# Substitutions in a minibinder against an OmpA-like domain

How does a small protein grip an exposed β-strand flanked by greasy side chains? It has to supply hydrogen-bond partners for the backbone while fitting the nonpolar surface alongside. That is the problem posed by this OmpA-like domain-containing protein from Coriobacteriia. All structures and binding effects here come from prediction, and none from measurement.

Target: MVINVISSGLNPTGLLAGSSDLLNADANDIANQLASMGALANFSGIEVHFYGLGQASGEQVIPNSIATKLQSLYPTLVEATGGVAIVEPDVLTRLGCDADLPTVSTIDFEQDSLSFPHLEHGQSAQVVLNETVLAFVGDSAEFIDPAQAKTTLAELAGTITSNSGATVIVEGYTATSPAFSRSDLVDLSQRRAEAVRDALIAAGVNPGSIEAIGRGDEGATSMNTGTFDETAAKSDRRVIVTLSLA

Starting binder, 91 residues: MTITIVILQRRRPSTGEPVNVVHVRVGDDEPVPLRFGEDEPFDLLNLLAVQAHHHFGGLPRPDPDDLVDADPDLSPAEERYIRRLFDEVTR

Predicted structure:
Amino acid sequence: MVINVISSGLNPTGLLAGSSDLLNADANDIANQLASMGALANFSGIEVHFYGLGQASGEQVIPNSIATKLQSLYPTLVEATGGVAIVEPDVLTRLGCDADLPTVSTIDFEQDSLSFPHLEHGQSAQVVLNETVLAFVGDSAEFIDPAQAKTTLAELAGTITSNSGATVIVEGYTATSPAFSRSDLVDLSQRRAEAVRDALIAAGVNPGSIEAIGRGDEGATSMNTGTFDETAAKSDRRVIVTLSLA
Amino acid sequence: MTITIVILQRRRPSTGEPVNVVHVRVGDDEPVPLRFGEDEPFDLLNLLAVQAHHHFGGLPRPDPDDLVDADPDLSPAEERYIRRLFDEVTR
Repeated sequence: MVINVISSGLNPTGLLAGSSDLLNADANDIANQLASMGALANFSGIEVHFYGLGQASGEQVIPNSIATKLQSLYPTLVEATGGVAIVEPDVLTRLGCDADLPTVSTIDFEQDSLSFPHLEHGQSAQVVLNETVLAFVGDSAEFIDPAQAKTTLAELAGTITSNSGATVIVEGYTATSPAFSRSDLVDLSQRRAEAVRDALIAAGVNPGSIEAIGRGDEGATSMNTGTFDETAAKSDRRVIVTLSLA
Repeated sequence: MTITIVILQRRRPSTGEPVNVVHVRVGDDEPVPLRFGEDEPFDLLNLLAVQAHHHFGGLPRPDPDDLVDADPDLSPAEERYIRRLFDEVTR
């Protein structure tokens, strides 16, 4: 028997509620605890396909550590009682943030440390600097809070420099806006990427190892419904820092 | 036979309370809403097991009235979003 499940895996209530304490526990320990409470059903003969685990749209932010945990937790629980679990690698297409969708109750996670892990040769990693982490003055490359930006980017820089020999790409992104040409948006995103690059260099990153690229409104979803969607625009406005070790 | 379950987490507009909107499709049938009582905490794994045993374990079919007493506050946008999620998942 096959069950397809489309869910982020976040629970607002119940034994697996999105409180951070349970999500920090080892998945096998959670399975044992649920089984001891009689709360873990028998999945023998059931194959479960999970879509969208650790993914959310709208105002819910899910840190990479929590997303990875959700993607391991539910398969472990299904398999603990003899089921087969498949986390589908396809990310369901972002269907657009419809402005008419109601606001959802968000879970305030402790954010991931804005840091790169230790990389092995051939690996890469990304850190996303969205408006909750690093905000710019509207239509500008000035940081709203320069002191906070300096602190945040200095911590990130330290983890970059600990990966000796790595290269860095800083990519700026904007929302789609009918008020601006595509070239204006590329210019704005380029200046924002350069502001982040310059802050990383000031914090010790090798200037020869780092490049800043403005992507404009590439991948933007703010106009997917035909009218400007501010919630989607907030997600579109970001800087992505990619660290690669060849 | 394949069961498809879509779960939309939302805030009920009339009360502000957090709710799960759950729709279930059996095979190629029209998706139907499921209701969860306020006294029964939502548990994704328990939902999956109940649906599996319900449709394949020989349990009685749910009363249609229990299935359609879903969420009367669903907006047209939410209905379209749920429909698109069902359309994107392959059987």

Each trial alters the parent, the best binder so far, and only an improvement replaces it. Substitutions come in pairs, so their separate effects are uncertain.

## T to S at position 4, V to A at position 89

Tighter or looser binding with S4 and A89? Neither, by prediction. Binder S4 hydrogen-bonds to target N4, where threonine packed. In the second helix, binder A89 loses target N4 but keeps I6 and Y51, adding a backbone hydrogen bond to the latter. Polar gains may offset lost packing.

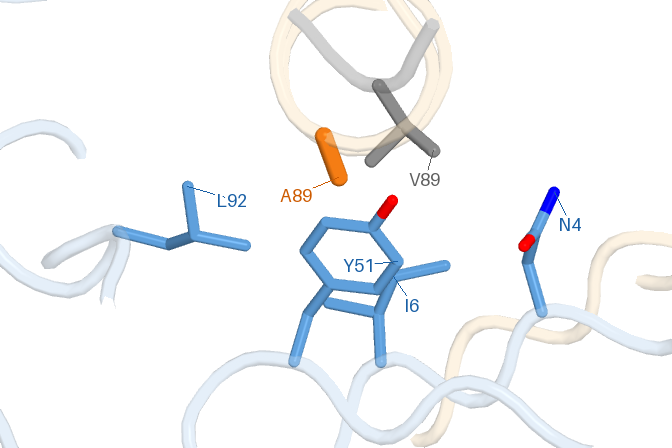
V to A at position 89 near target N4, I6 and Y51, with the old side chain gray, the new orange and target residues blue. Here and below, any dashes link polar atoms that lie close in one sampled model; the text counts only contacts that most of the models share.

## T to R at position 4, A to I at position 52

Does binding survive R4 and I52 intact? No, it is predicted to weaken sharply. Binder T4 packed on target N4, and A52, in the first helix, grazed target I3 and I46. The variant has no reliable placement, so crowding by either larger side chain is only a guess.

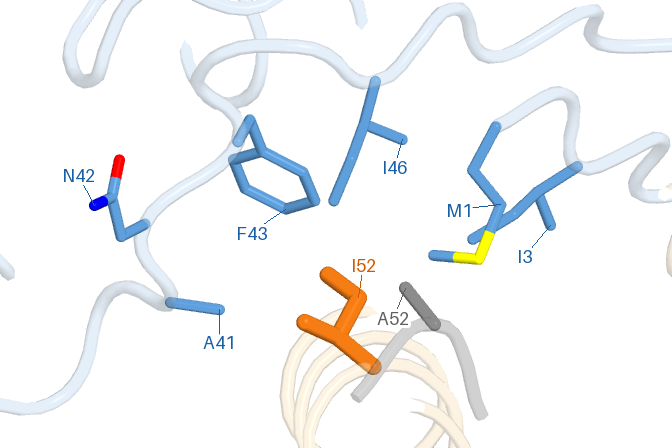
A to I at position 52, near target I3, F43 and I46.

## V to L at position 6, R to F at position 84

Do L6 and F84 affect binding? They don't appear to in the model. Binder L6 meets target I6 as valine did. Binder F84 gives up arginine's hydrogen bond to the target L95 backbone but lies against L95 and G96, plausibly an even trade.

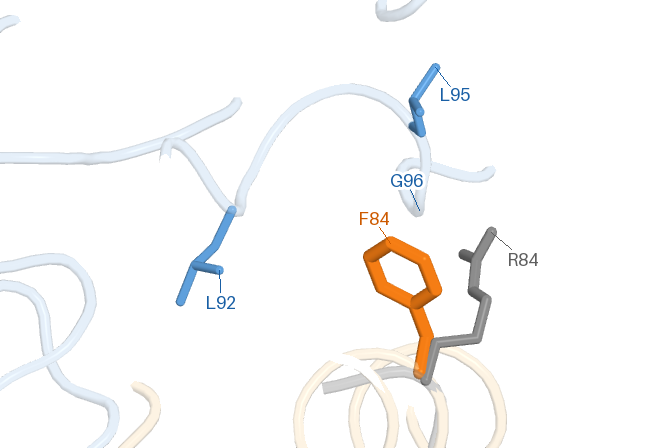
R to F at position 84, beside target L95 and G96.

## L to M at position 48, R to K at position 80

Is the M48, K80 variant worth pursuing? Not for binding, which is predicted to be unchanged. Flexible binder M48 keeps leucine's contacts with target V5, F43 and F50 and adds V48. Binder K80 loses arginine's salt bridge to target D98, suggesting that this bridge is dispensable.

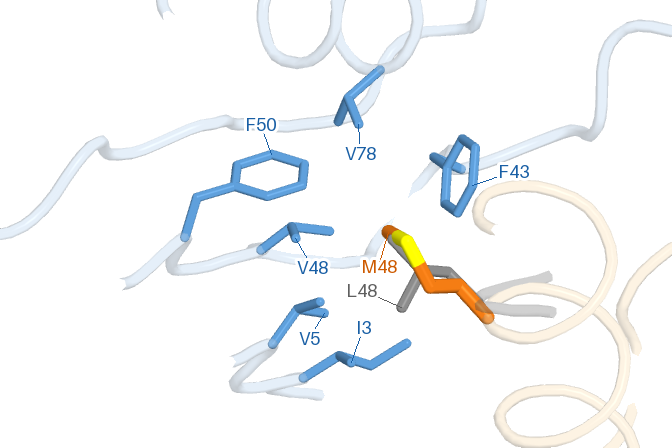
L to M at position 48, among target V5, F43, V48 and F50.

## I to F at position 7, E to P at position 88

Tighter or looser with F7 and P88? Much looser, the prediction says. Binder I7 paired with the target I6 backbone and touched S7, while E88 rested on target L95. No dependable complex emerges. The ring might disturb strand pairing, or proline, lacking an amide hydrogen, might disrupt the second helix.

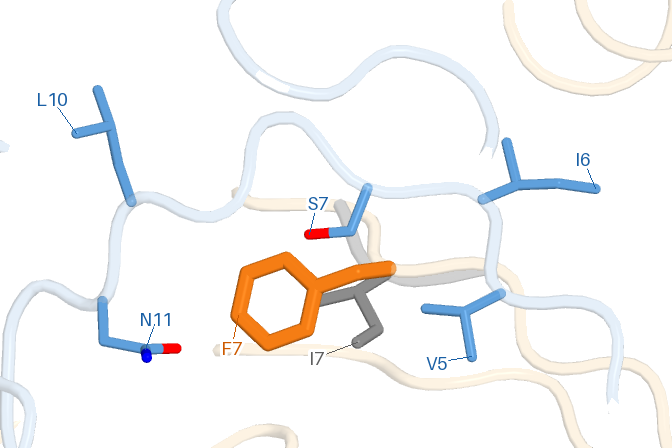
I to F at position 7, near target V5, I6 and S7.

## R to H at position 11, E to H at position 78

Does binding come through H11 and H78 intact? No, computed binding weakens. Binder R11 only brushed target T103 to S105, whereas H11 packs on V104 and S105 and hydrogen-bonds to S105. Binder H78 keeps glutamate's contacts with target L101 and P102. Binder T2 leaves target V2, but the contacts offer no clear explanation.

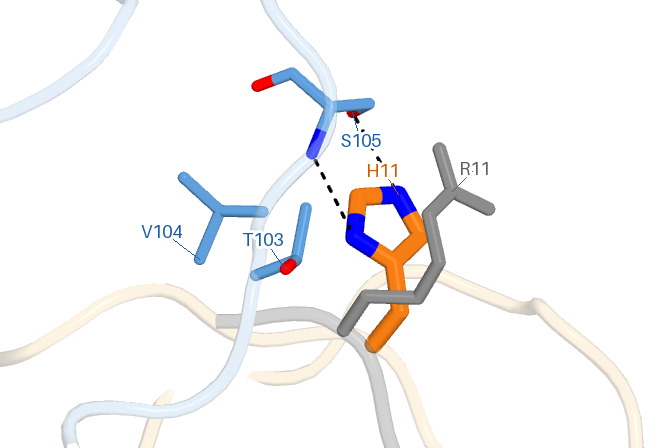
R to H at position 11, beside target T103, V104 and S105.

## L to V at position 47, F to R at position 56

Do V47 and R56 change how the binder binds? They seem to: predicted binding improves, and this variant becomes the parent. Binder position 47 makes no lasting target contact either way. At the first helix's end, F56 lay on target M1, whereas R56 packs against and hydrogen-bonds to target N42. Arginine may suit that polar loop, though contacts shift elsewhere too, with binder I3 now meeting target M1.

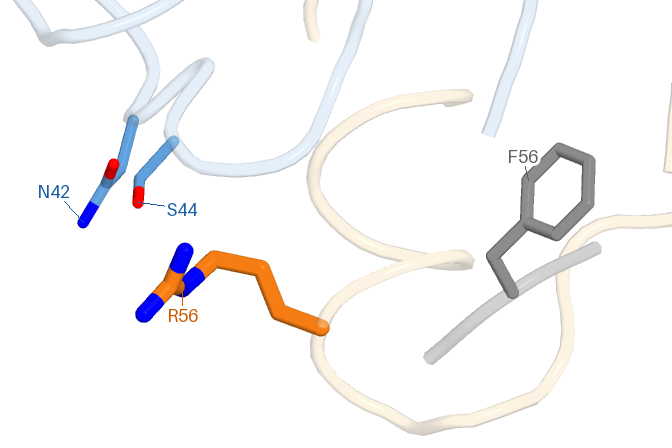
F to R at position 56 near target N42 and S44, with the old binder laid onto the new pose.

## H to Y at position 55, R to V at position 61

Is the Y55, V61 variant worth pursuing? Yes, it is predicted to bind better and becomes the parent. Binder Y55 keeps histidine's contacts with target M1 and I46 and extends to G45. In a binder loop, V61 settles against target M1, where arginine had no stable partner. Together they probably cover this nonpolar corner more fully.

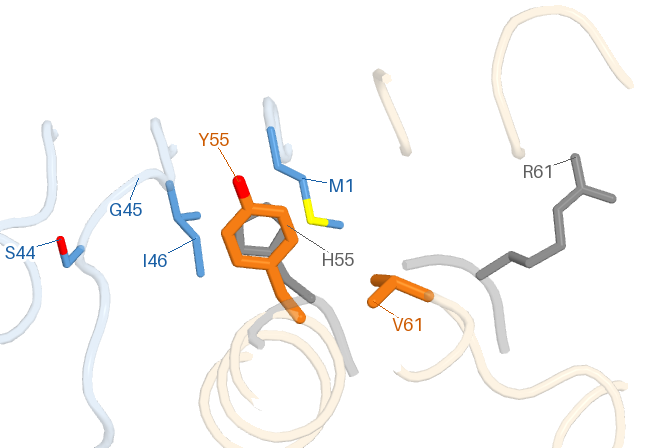
H to Y at position 55 and R to V at position 61, near target M1, G45 and I46.

## V to I at position 6, A to G at position 52

Tighter or looser with I6 and G52? Far looser, as modelled. Binder I6 still touches target I6, but G52 loses the contact alanine makes with target F43 in the parent. Binder T2 and I3 also lose packing. Glycine is the likelier cause, since it removes a methyl group and tends to destabilize helices.

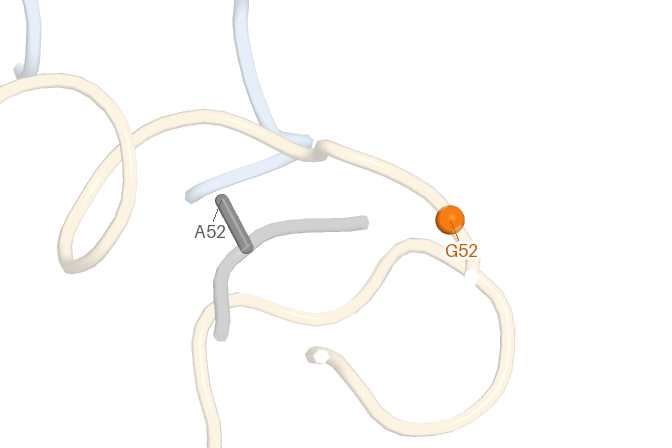
A to G at position 52, with the old binder laid onto the new pose and no target residue close enough to draw.

## D to S at position 43, A to S at position 77

Does binding survive S43 and S77? Yes, it is expected to stay intact. Binder S43 hydrogen-bonds to target N11, and S77 to the target D100 backbone, where their predecessors only packed. Such bonds may merely replace bonds to water.

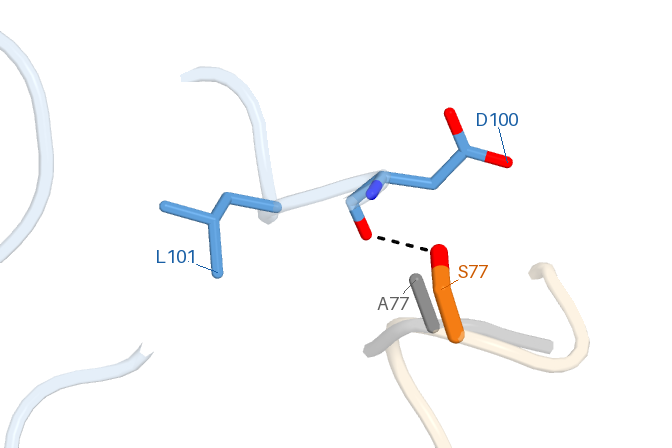
A to S at position 77, beside target D100 and L101.

## R to Y at position 84, L to M at position 85

Do Y84 and M85 matter for binding? Apparently not, by prediction. Binder Y84 swaps arginine's hold on target L95 for packing on L101. Binder M85 keeps leucine's contacts with target I6 and L92 but loses L95. This patch seems to accept several packing arrangements.

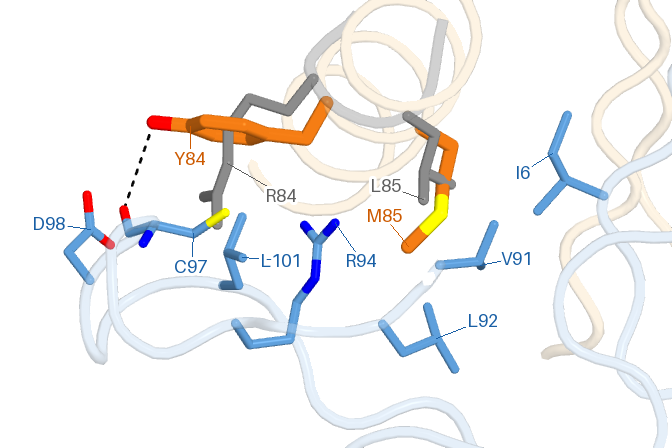
R to Y at position 84 and L to M at position 85, near target I6, L92 and L101.

## V to F at position 6, L to F at position 85

Is the F6, F85 variant worth pursuing? Not for binding; the prediction barely moves. Binder F6 stays on target I6, while F85 retains target I6 and L95 but loses L92. There seems to be room for rings, without reward.

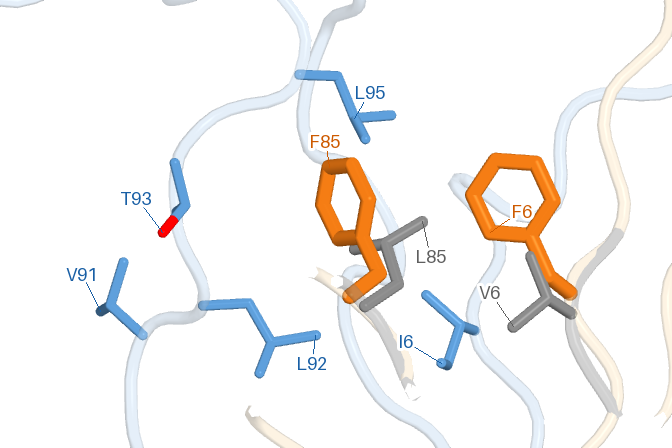
V to F at position 6 and L to F at position 85, near target I6, L92 and L95.

## I to L at position 3, L to V at position 44

Tighter or looser with L3 and V44? Neither, really, in the model. Binder L3 loses target I3 but keeps M1 and the strand pairing. The shorter binder V44 loses target V5, S7 and F50, gains G9, and retains Y74 and its backbone bond to N11. Preserved backbone bonds may cushion the losses.

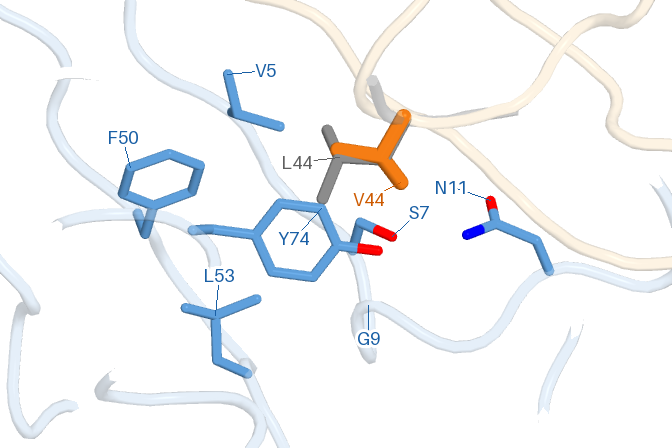
L to V at position 44, near target V5, G9, N11, F50 and Y74.

## N to Y at position 20, A to V at position 49

Does binding hold up with Y20 and V49? Yes, its predicted strength is much the same. On the binder's second strand, Y20 meets target P12 as asparagine did. Binder V49 packs on target L40 and A41, where alanine skimmed A41 and F43. These contacts may be too peripheral to help.

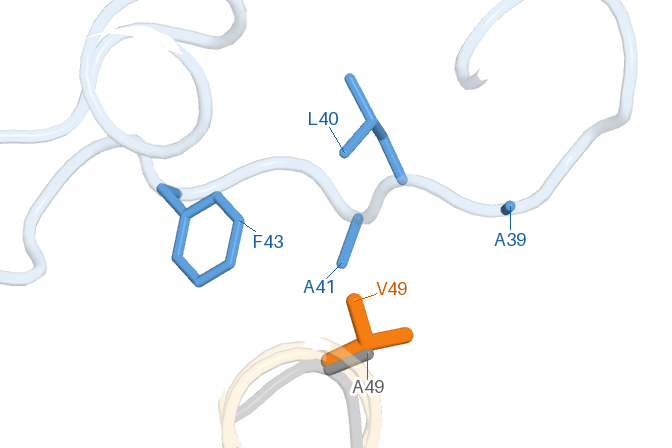
A to V at position 49, near target L40, A41 and F43.

## R to A at position 80, E to I at position 88

Do A80 and I88 affect binding? They don't seem to, as computed. Binder A80 sheds only a faint contact with target D100. Binder I88 keeps glutamate's contacts with target V91 and L95 and adds Y51, so neither charge looks essential.

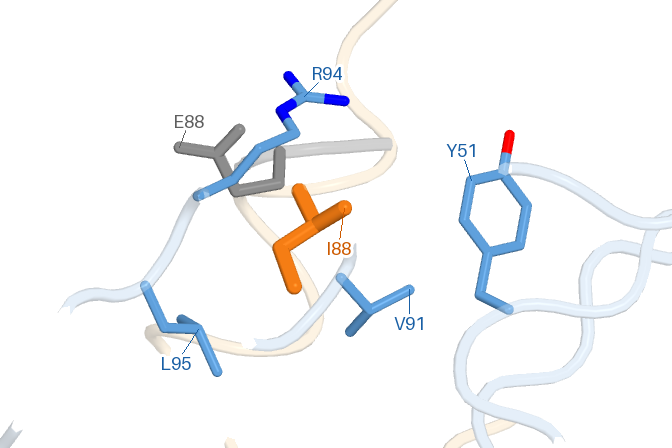
E to I at position 88, near target Y51, V91 and L95.

## The best binder and what the target wants

Which binder comes out ahead? The one carrying V47, Y55, R56 and V61, which is predicted to bind far better than the start.

Sequence: MTITIVILQRRRPSTGEPVNVVHVRVGDDEPVPLRFGEDEPFDLLNVLAVQAHHYRGGLPVPDPDDLVDADPDLSPAEERYIRRLFDEVTR

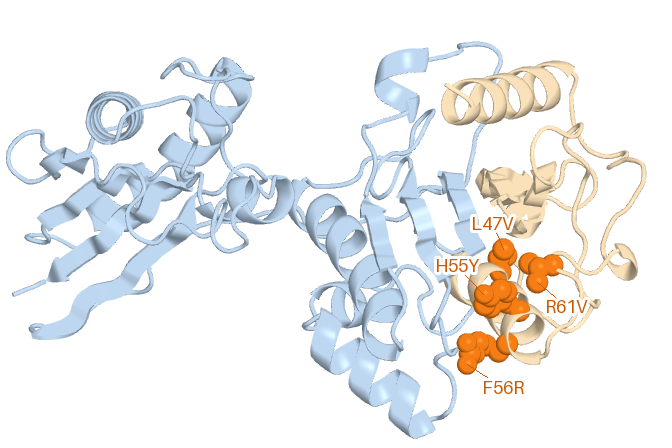
The final complex, target pale blue and binder pale orange, with side chains that differ from the start as orange spheres.

What do the predictions favor? They favor a binder strand whose positions 1, 3, 5 and 7 pair with the backbone of target V2, N4 and I6. Beside it, nonpolar binder residues 44, 45 and 48 cover the patch around target F43, F50, Y74 and L77, while 85 and 89 meet target I6. Positions 6, 48 and 85 accept varied hydrophobic side chains.

The predicted gains come with tyrosine at binder position 55 and valine at 61 around target M1, and with arginine at 56 by target N42, paired with valine at 47. Alanine is the safest choice at 52, since both larger and smaller replacements accompany steep losses. Arginine at 4, phenylalanine at 7, proline at 88 and histidines at 11 and 78 also warrant caution, though none is tested alone. Extra hydrogen bonds or packing at the rim do not by themselves promise tighter predicted binding.